Side-chain substitutions in an antibody Fv modelled against an Arthrobacter DUF427 protein

The starting design was an antibody Fv that sat across a surface of strands and loops on a DUF427 domain-containing protein from Arthrobacter. All structures and binding outcomes described here were predicted by computation, and none was measured.

Target: MPKAVWNNQVIAESATTVLVEGNHYFPKDSVKEEFFRPSPTQTTCPWKGQAHYVTLEADGKQSVDAGWFYPQPKDAAQNIKDHYAFWRDVVVTD

Starting design: VH: QVQLVQSGAEVKKPGASVKVSCKASGYTFTNTAIHWVRQAPGQGLEWMGNIIPANGYTNYAEKFKNRVTMTRDTSISTAYMELSRLRSDDTAVYYCAREGTNVYFRYWGQGTLVTVSS VL: DIVMTQSPLSLPVTPGEPASISCRSSQNLPEDPDKPVLEWYLQKPGQSPQLLIYKISNRASGVPDRFSGSGSGTDFTLKISRVEAEDVGVYYCFQGVGLTATFGQGTKVEIK

Modelled complex:
């Protein structure tokens, strides 16, 4: 079962992730949003749309922009709407 | 076990088309893209494009975009690659491949040899 | 398109000795959360390609620890600390950061 671990905590776990370009996109209801902090960072993918980022924070530690999501994905990427993906010091395993 | 099983070898004449199938098993077919990669005899690997089975969206390499069509049938978990107006330099082994965690080509089909000869 | 250039293209080796393969990209491969940066594949004679290294330096499951990857920016390296007979085949680097995914030309490793 895919899961994401950060700061020795499972921050997302789901059997129904969508795997796109090597990234597991976790359904919003499977993530622990208490770790999320807003970020002004945005990037653009030509076919997925505009990515928005979240910073992870817990126990006085931060991982800046360690999660991302597409709040308004383009037509080709509607299957990842309301999903989160993780990188940097977040360990994602099957 | 994730498996990708491709259709058998084909011999075609120049100007014809070929359609190669890739049947997937061992995972939810609509959850990840299928890529197509070819290899001419004695040559390197060449990415042709991909398809997202959930919605049928495709992305083609520029070299192939006017001759390749990638499709899928989700009811039988099968992806297809059709190459038209074949030339002798389209002789190659054609692979399908599935993405994995952090990886573009985690699982590969066995390859399908397409020979184009007059 | 990002061009991936491998060196050498042919690498005859003596078993037990180290081997090193270089892969250079035509553009800086910036960190992108959306995509794997650089991967290495091995194609043994008569087989489909198989994954060796992902995200520059991570070994795939089942890959021996004699294989290691490193690099950043435009310069990447695959090392085999002690070549074995089963390591013969063609090694490919691969980038998936650009809009078009591209492979290097391949490096043929063979026993001399």
């Amino acid at each position: 079962m895919p899961k994401a671990v950060w700061n020795n905590q499972v921050i997302a776990e789901s059997a129904t992730t969508v795997l796109v370009e090597g990234n597991h996109y976790f359904p919003k209801d499977s993530v622990k949003e208490e770790f999320f902090r807003p970020s002004p960072t945005q990037t653009t993918c030509p076919w997925k749309g505009q990515a928005h980022y979240v910073t992870l924070e817990a126990d006085g530690k931060q991982s800046v922009d360690a999660g991302w999501f597409y709040p308004q994905p383009k037509d080709a990427a509607q299957n990842i709407k309301d999903h989160y993906a993780f990188w940097r010091d977040v360990v994602v395993t099957d | 076990q994730v498996q990708l099983v491709q259709s058998g070898a084909e011999v075609k004449k120049p100007g014809a088309s070929v359609k190669v199938s890739c049947k997937a098993s061992g995972y939810t077919f609509t959850n990840t893209a299928i890529h197509w990669v070819r290899q001419a005899p004695g040559q390197g690997l060449e990415w042709m494009g991909n398809i997202i089975p959930a919605n049928g969206y495709t992305n083609y390499a520029e070299k192939f975009k006017n001759r390749v069509t990638m499709t899928r049938d989700t009811s039988i978990s099968t992806a297809y690659m059709e190459l038209s107006r074949l030339r002798s330099d389209d002789t190659a082994v054609y692979y399908c491949a599935r993405e994995g965690t952090n990886v573009y080509f985690r699982y590969w089909g066995q390859g399908t040899l397409v020979t184009v000869s007059s | 398109d990002i061009v991936m250039t491998q060196s050498p293209l042919s690498l005859p080796v003596t078993p037990g000795e180290p081997a090193s393969i270089s892969c250079r990209s035509s553009q800086n491969l910036p960190e992108d959360p959306d995509k794997p940066v650089l991967e290495w594949y091995l194609q043994k004679p008569g087989q489909s390609p198989q994954l060796l290294i992902y995200k520059i330096s991570n070994r795939a499951s089942g890959v021996p620890d004699r294989f290691s990857g490193s690099g950043s920016g435009t310069d990447f390296t695959l090392k085999i600390s002690r070549v074995e007979a089963e390591d013969v085949g063609v090694y490919y680097c691969f980038q998936g950061v650009g809009l078009t995914a591209t492979f290097g030309q391949g490096t043929k490793v063979e026993i001399k």

Numbering is sequential along each chain. Antibody residues carry a VH or VL prefix, and unprefixed residues belong to the target. The first and third VH loops followed the stretch from Leu19 to His24, largely through backbone hydrogen bonds, while the second lay against Trp47 and Ala76. The first VL loop met the aromatic residues Tyr53, Trp68 and Trp87, and formed salt bridges with Glu21 and Lys48.

The VL D32S mutant outperformed the starting design in silico and became the running best. Both aspartate and serine only grazed Trp87, so direct contacts did not explain the gain. Nearby, VL Asp34 exchanged hydrogen bonds to Tyr25 and Trp68 for packing against Lys48 and Trp68. Removing a negative charge from this acidic loop may have let it settle differently.

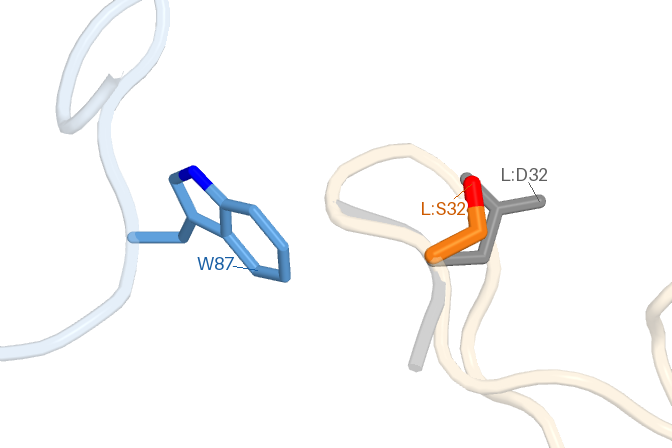
VL D32S beside Trp87, with the old side chain in gray, the new one in orange and target residues in blue. Throughout, dashed lines are the polar contacts of just the one model drawn; the text follows the consensus of the predictions, so the two can differ.

VL P33L was predicted to weaken binding greatly. The proline had nestled against Tyr53, Trp68 and Trp87 while its backbone hydrogen-bonded to Asn23. The mutant could not be placed reliably on the target, perhaps because leucine, although hydrophobic, was too large for this aromatic niche.

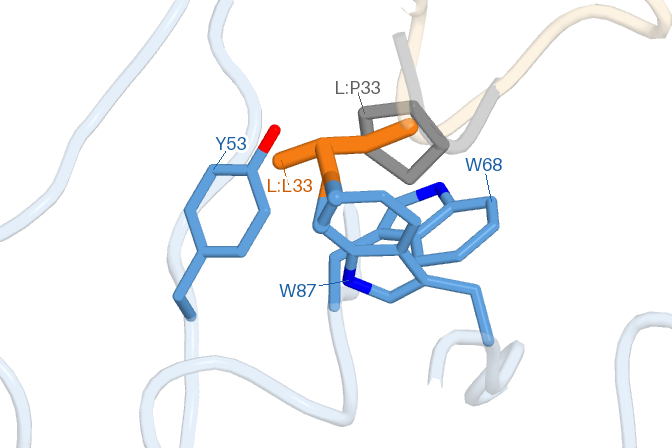
VL P33L with Tyr53, Trp68 and Trp87.

Combining VH T32P with VL D34N produced a large predicted loss. VH Thr32 had packed on Leu19 and hydrogen-bonded to its backbone, and VL Asp34 had paired with Lys48 and hydrogen-bonded to Asn23 and Tyr70. Proline lacks threonine's hydroxyl and asparagine lacks aspartate's charge, so either could have been responsible. No dependable complex emerged to distinguish them.

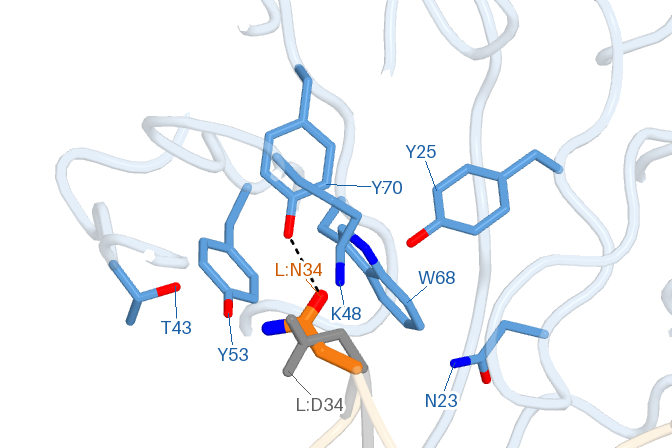
VL D34N among Asn23, Tyr25, Lys48, Tyr53, Trp68 and Tyr70.

The VH Y57N mutant was predicted to bind far worse than the running best. The tyrosine, in the second VH loop, had rested on Asp75 and Ala76. With asparagine the binding position became uncertain, suggesting that a short polar group could not replace the ring's broad surface.

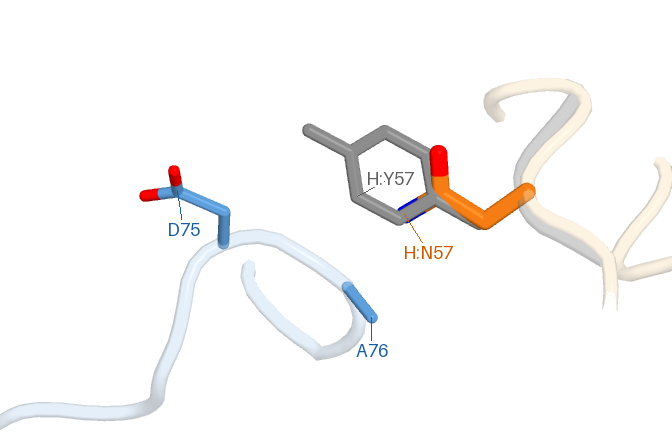
VH Y57N near Asp75 and Ala76, with the mutant superimposed on the earlier design's pose.

VH N102Q underperformed severely in silico. VH Asn102, in the third loop, had formed a backbone-to-backbone hydrogen bond with Gly22, which glutamine could in principle also make. That contact therefore did not explain why the mutant lacked a credible placement, although the longer side chain may have disturbed the loop.

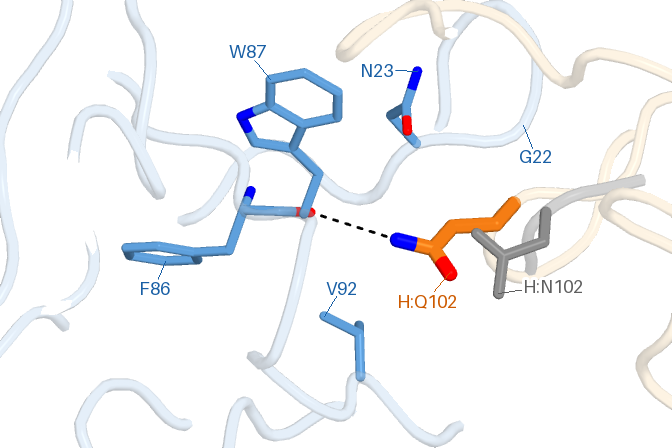
VH N102Q with Gly22, Asn23, Phe86, Trp87 and Val92.

VH Y57R together with VL P33N was predicted to weaken binding sharply, and left the docking unresolved. The pair replaced the ring resting on Asp75 and Ala76 with a flexible cation, and put a polar amide in the aromatic niche. Both positions had already proved sensitive, so neither substitution could be singled out.

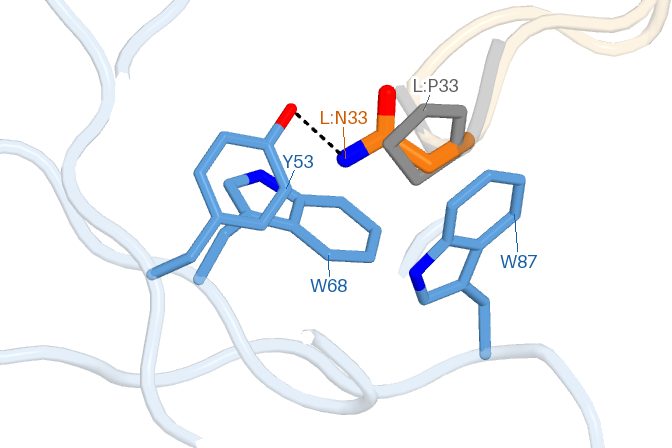
VL P33N with Tyr53, Trp68 and Trp87.

VH Y104R gave a predicted gain and was carried forward. Tyrosine and arginine both packed against Glu21 from the third VH loop, but arginine also brought a positive charge to this acidic side chain. Subsequent models showed a salt bridge between them, supporting an electrostatic explanation. The gain came despite VL Asp34 losing its packing on Lys48 and Trp68.

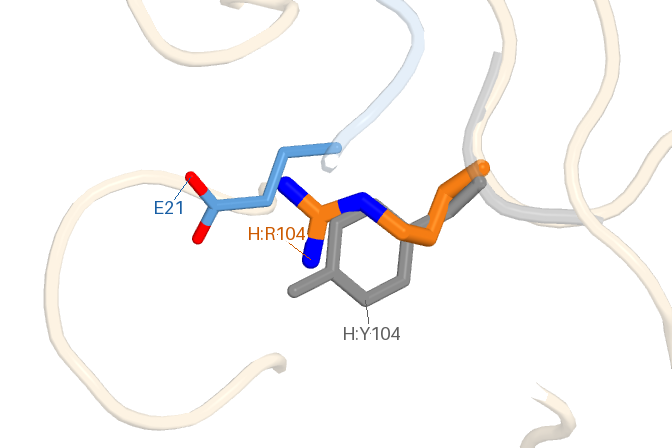
VH Y104R beside Glu21.

The mutant carrying VH N31L and VL P33S was predicted to bind better, and both substitutions entered the running best. VH Leu31 kept the backbone hydrogen bond to Leu19 and added packing on Thr16. VL Ser33 retained proline's aromatic neighbours and hydrogen-bonded to Tyr53, although the backbone bond to Asn23 was lost. Serine's small size probably suited the niche, but this comparison could not apportion the gain.

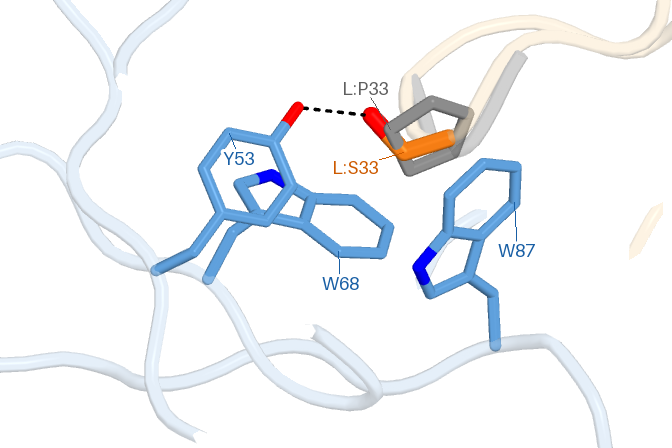
VL P33S with Tyr53, Trp68 and Trp87.

VL K35P underperformed the running best in silico. The lysine had both packed against Glu21 and formed a salt bridge with it, whereas proline kept only the packing. VL Glu31 also lost contact with Trp87, and VL Asp34 its backbone bond to Asn23. The missing charge and an altered loop shape may both have contributed.

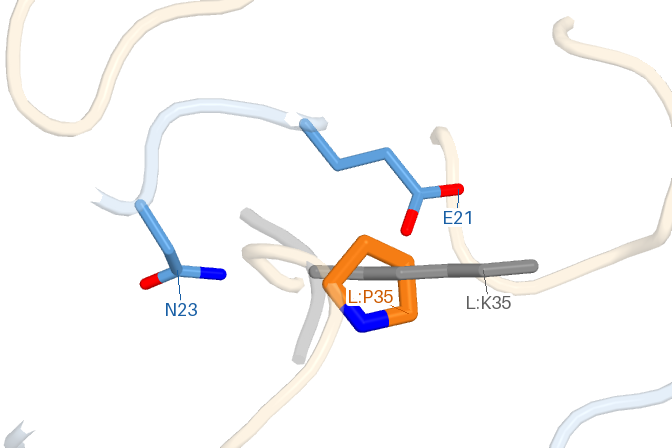
VL K35P near Glu21 and Asn23.

VH R104K resulted in a predicted loss. Arginine had packed on Glu21 and paired with its carboxylate, while lysine scarcely reached it, and the salt bridge from VL Lys35 disappeared as well. Positive charge alone thus seemed insufficient, and arginine's longer reach and flat guanidinium group probably mattered.

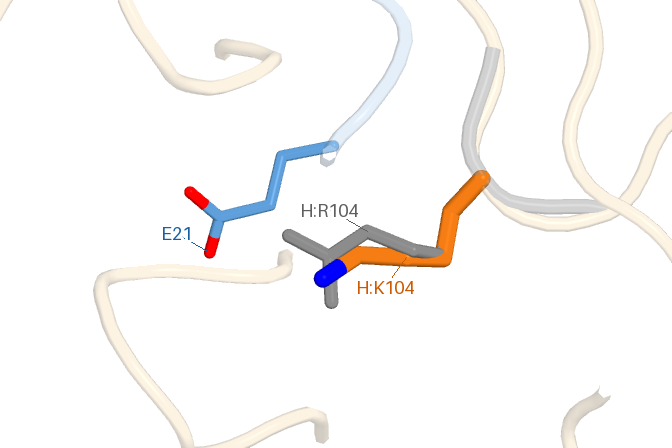
VH R104K beside Glu21.

Pairing VH N55R with VL K35Y was predicted to weaken binding. VH Asn55 had hydrogen-bonded to the Ala76 backbone, whereas arginine lay against Gln78 instead. VL Tyr35 only brushed Glu21 and Asn23, forfeiting the salt bridge. This agreed with the proline result at that position, although the two substitutions' effects could not be separated.

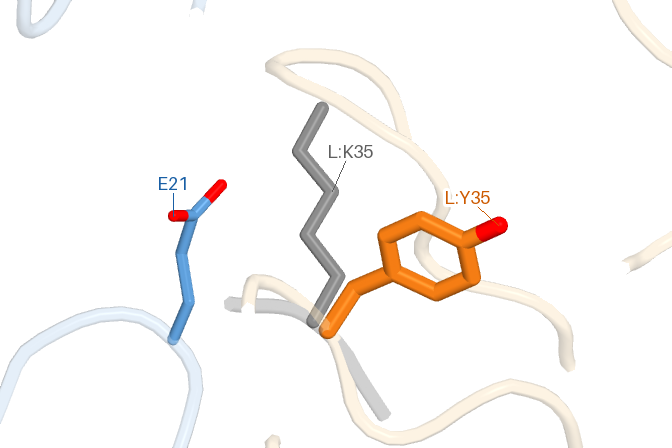
VL K35Y beside Glu21.

The VH T32L mutant was predicted to bind much worse and had no trustworthy bound arrangement. Threonine had offered Leu19 both a small packing surface and a hydrogen bond to its backbone. Leucine, like the proline tried earlier, lacked a hydroxyl, suggesting that hydrophobic contact alone was inadequate here.

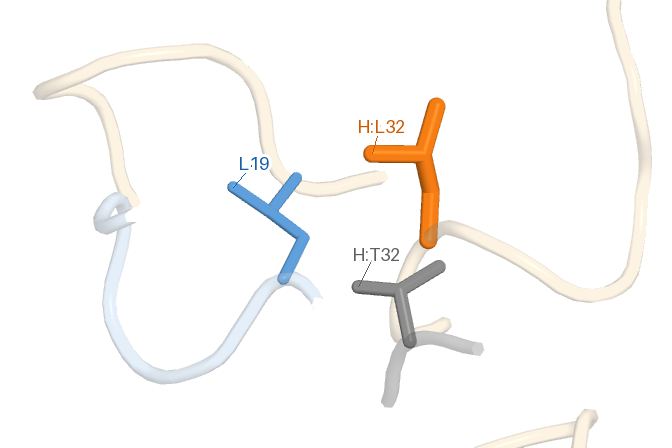
VH T32L beside Leu19.

VH L31N, which restored the original residue, underperformed in silico. The backbone hydrogen bond to Leu19 survived, but the packing on Thr16 was lost. This reversion showed that leucine was favored in its own right, probably for its nonpolar surface, and left the separate value of VL Ser33 unsettled.

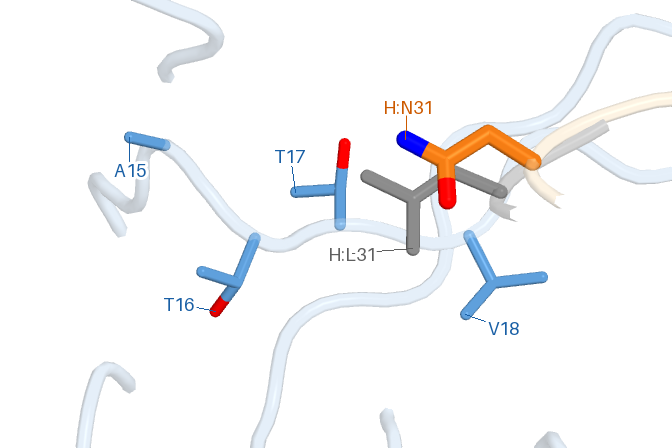
VH L31N near Ala15, Thr16, Thr17 and Val18.

VH G100L brought a large predicted loss. The glycine had made only glancing contact with Leu19 and Gly22, yet the mutant could not be positioned with confidence. Lying between VH Glu99 and VH Thr101, which both hydrogen-bonded to the target, it may have allowed a close approach or backbone shape that leucine prevented.

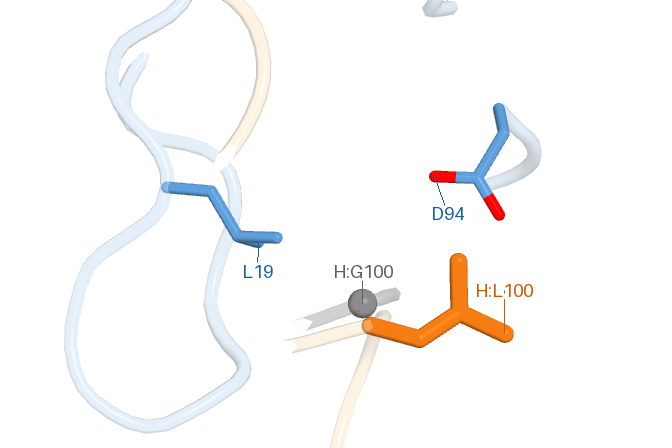
VH G100L with Leu19 and Asp94.

VH E99K was predicted to weaken binding drastically, with no reliable complex obtained. The glutamate had packed on Leu19 and Glu21 and hydrogen-bonded to the backbone of Glu21 and Gly22. Lysine might appear a natural partner for Glu21, but it cannot accept hydrogen bonds from backbone amides as a carboxylate can, which probably explained the loss.

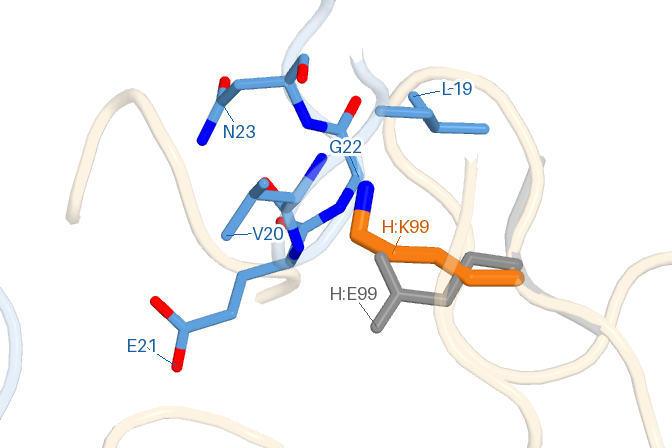
VH E99K along Leu19 to Asn23, with the mutant superimposed on the earlier design's pose.

The VL A101L mutant outperformed the running best in silico and was retained. Neither alanine nor leucine made persistent target contact from this position in the third VL loop. Elsewhere, VH Leu31 shifted its packing from Thr16 to Leu19, VL Asp34 regained packing on Lys48, and VH Glu99 lost its packing on Leu19. These changes did not clearly explain the gain, which may have arisen indirectly through packing within the Fv.

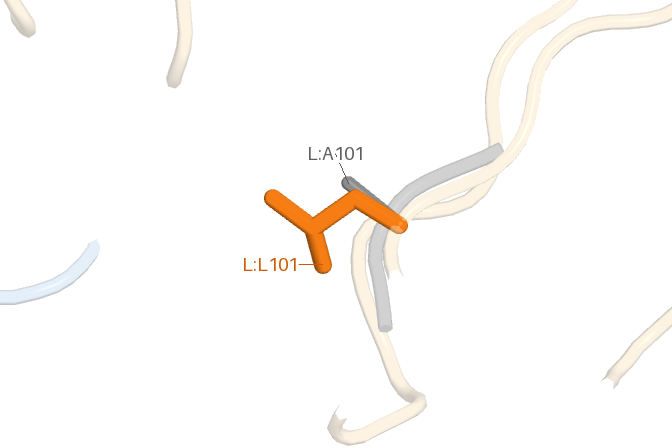
VL A101L, with no target residue close enough to be drawn.

This mutant was the best design overall, combining VH N31L and Y104R with VL D32S, P33S and A101L. It had a confidently modelled interface and was predicted to bind far better than the starting design.

Final design: VH: QVQLVQSGAEVKKPGASVKVSCKASGYTFTLTAIHWVRQAPGQGLEWMGNIIPANGYTNYAEKFKNRVTMTRDTSISTAYMELSRLRSDDTAVYYCAREGTNVRFRYWGQGTLVTVSS VL: DIVMTQSPLSLPVTPGEPASISCRSSQNLPESSDKPVLEWYLQKPGQSPQLLIYKISNRASGVPDRFSGSGSGTDFTLKISRVEAEDVGVYYCFQGVGLTLTFGQGTKVEIK

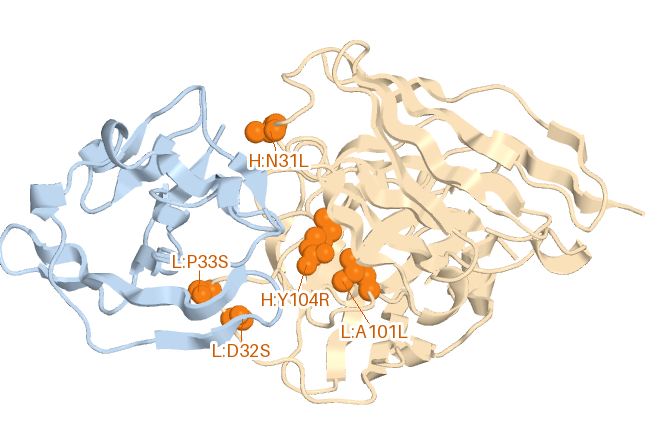
The final complex, with the target in pale blue, the Fv in pale orange and side chains that differ from the start as orange spheres.

Taken together, the predictions favored a binder that followed the target's backbone from Leu19 to Gly22, with a small hydroxyl side chain at VH 32, a carboxylate at VH 99, glycine at VH 100 and asparagine at VH 102. Leucine at VH 31 added useful nonpolar contact, and the Glu21 side chain was best met by arginine at VH 104 and lysine at VL 35. The aromatic niche accepted a compact proline or serine at VL 33, while Ala76 was better served by tyrosine at VH 57. Serine at VL 32 and leucine at VL 101 were favored, apparently indirectly.

The polar contacts of VH Asn55 with Ala76 and VL Asp34 with Lys48 also appeared worth keeping, though they were altered only in double mutants. VH Ile52 on Trp47 and VH Thr101 against His24, Val92 and Asp94 persisted but went untested. The predictions argued against added bulk at VH 32, VH 100, VH 102 and VL 33, against removing the positive charges around Glu21, and against reversing the charge at VH 99, where the hydrogen-bonding partner was the target's backbone.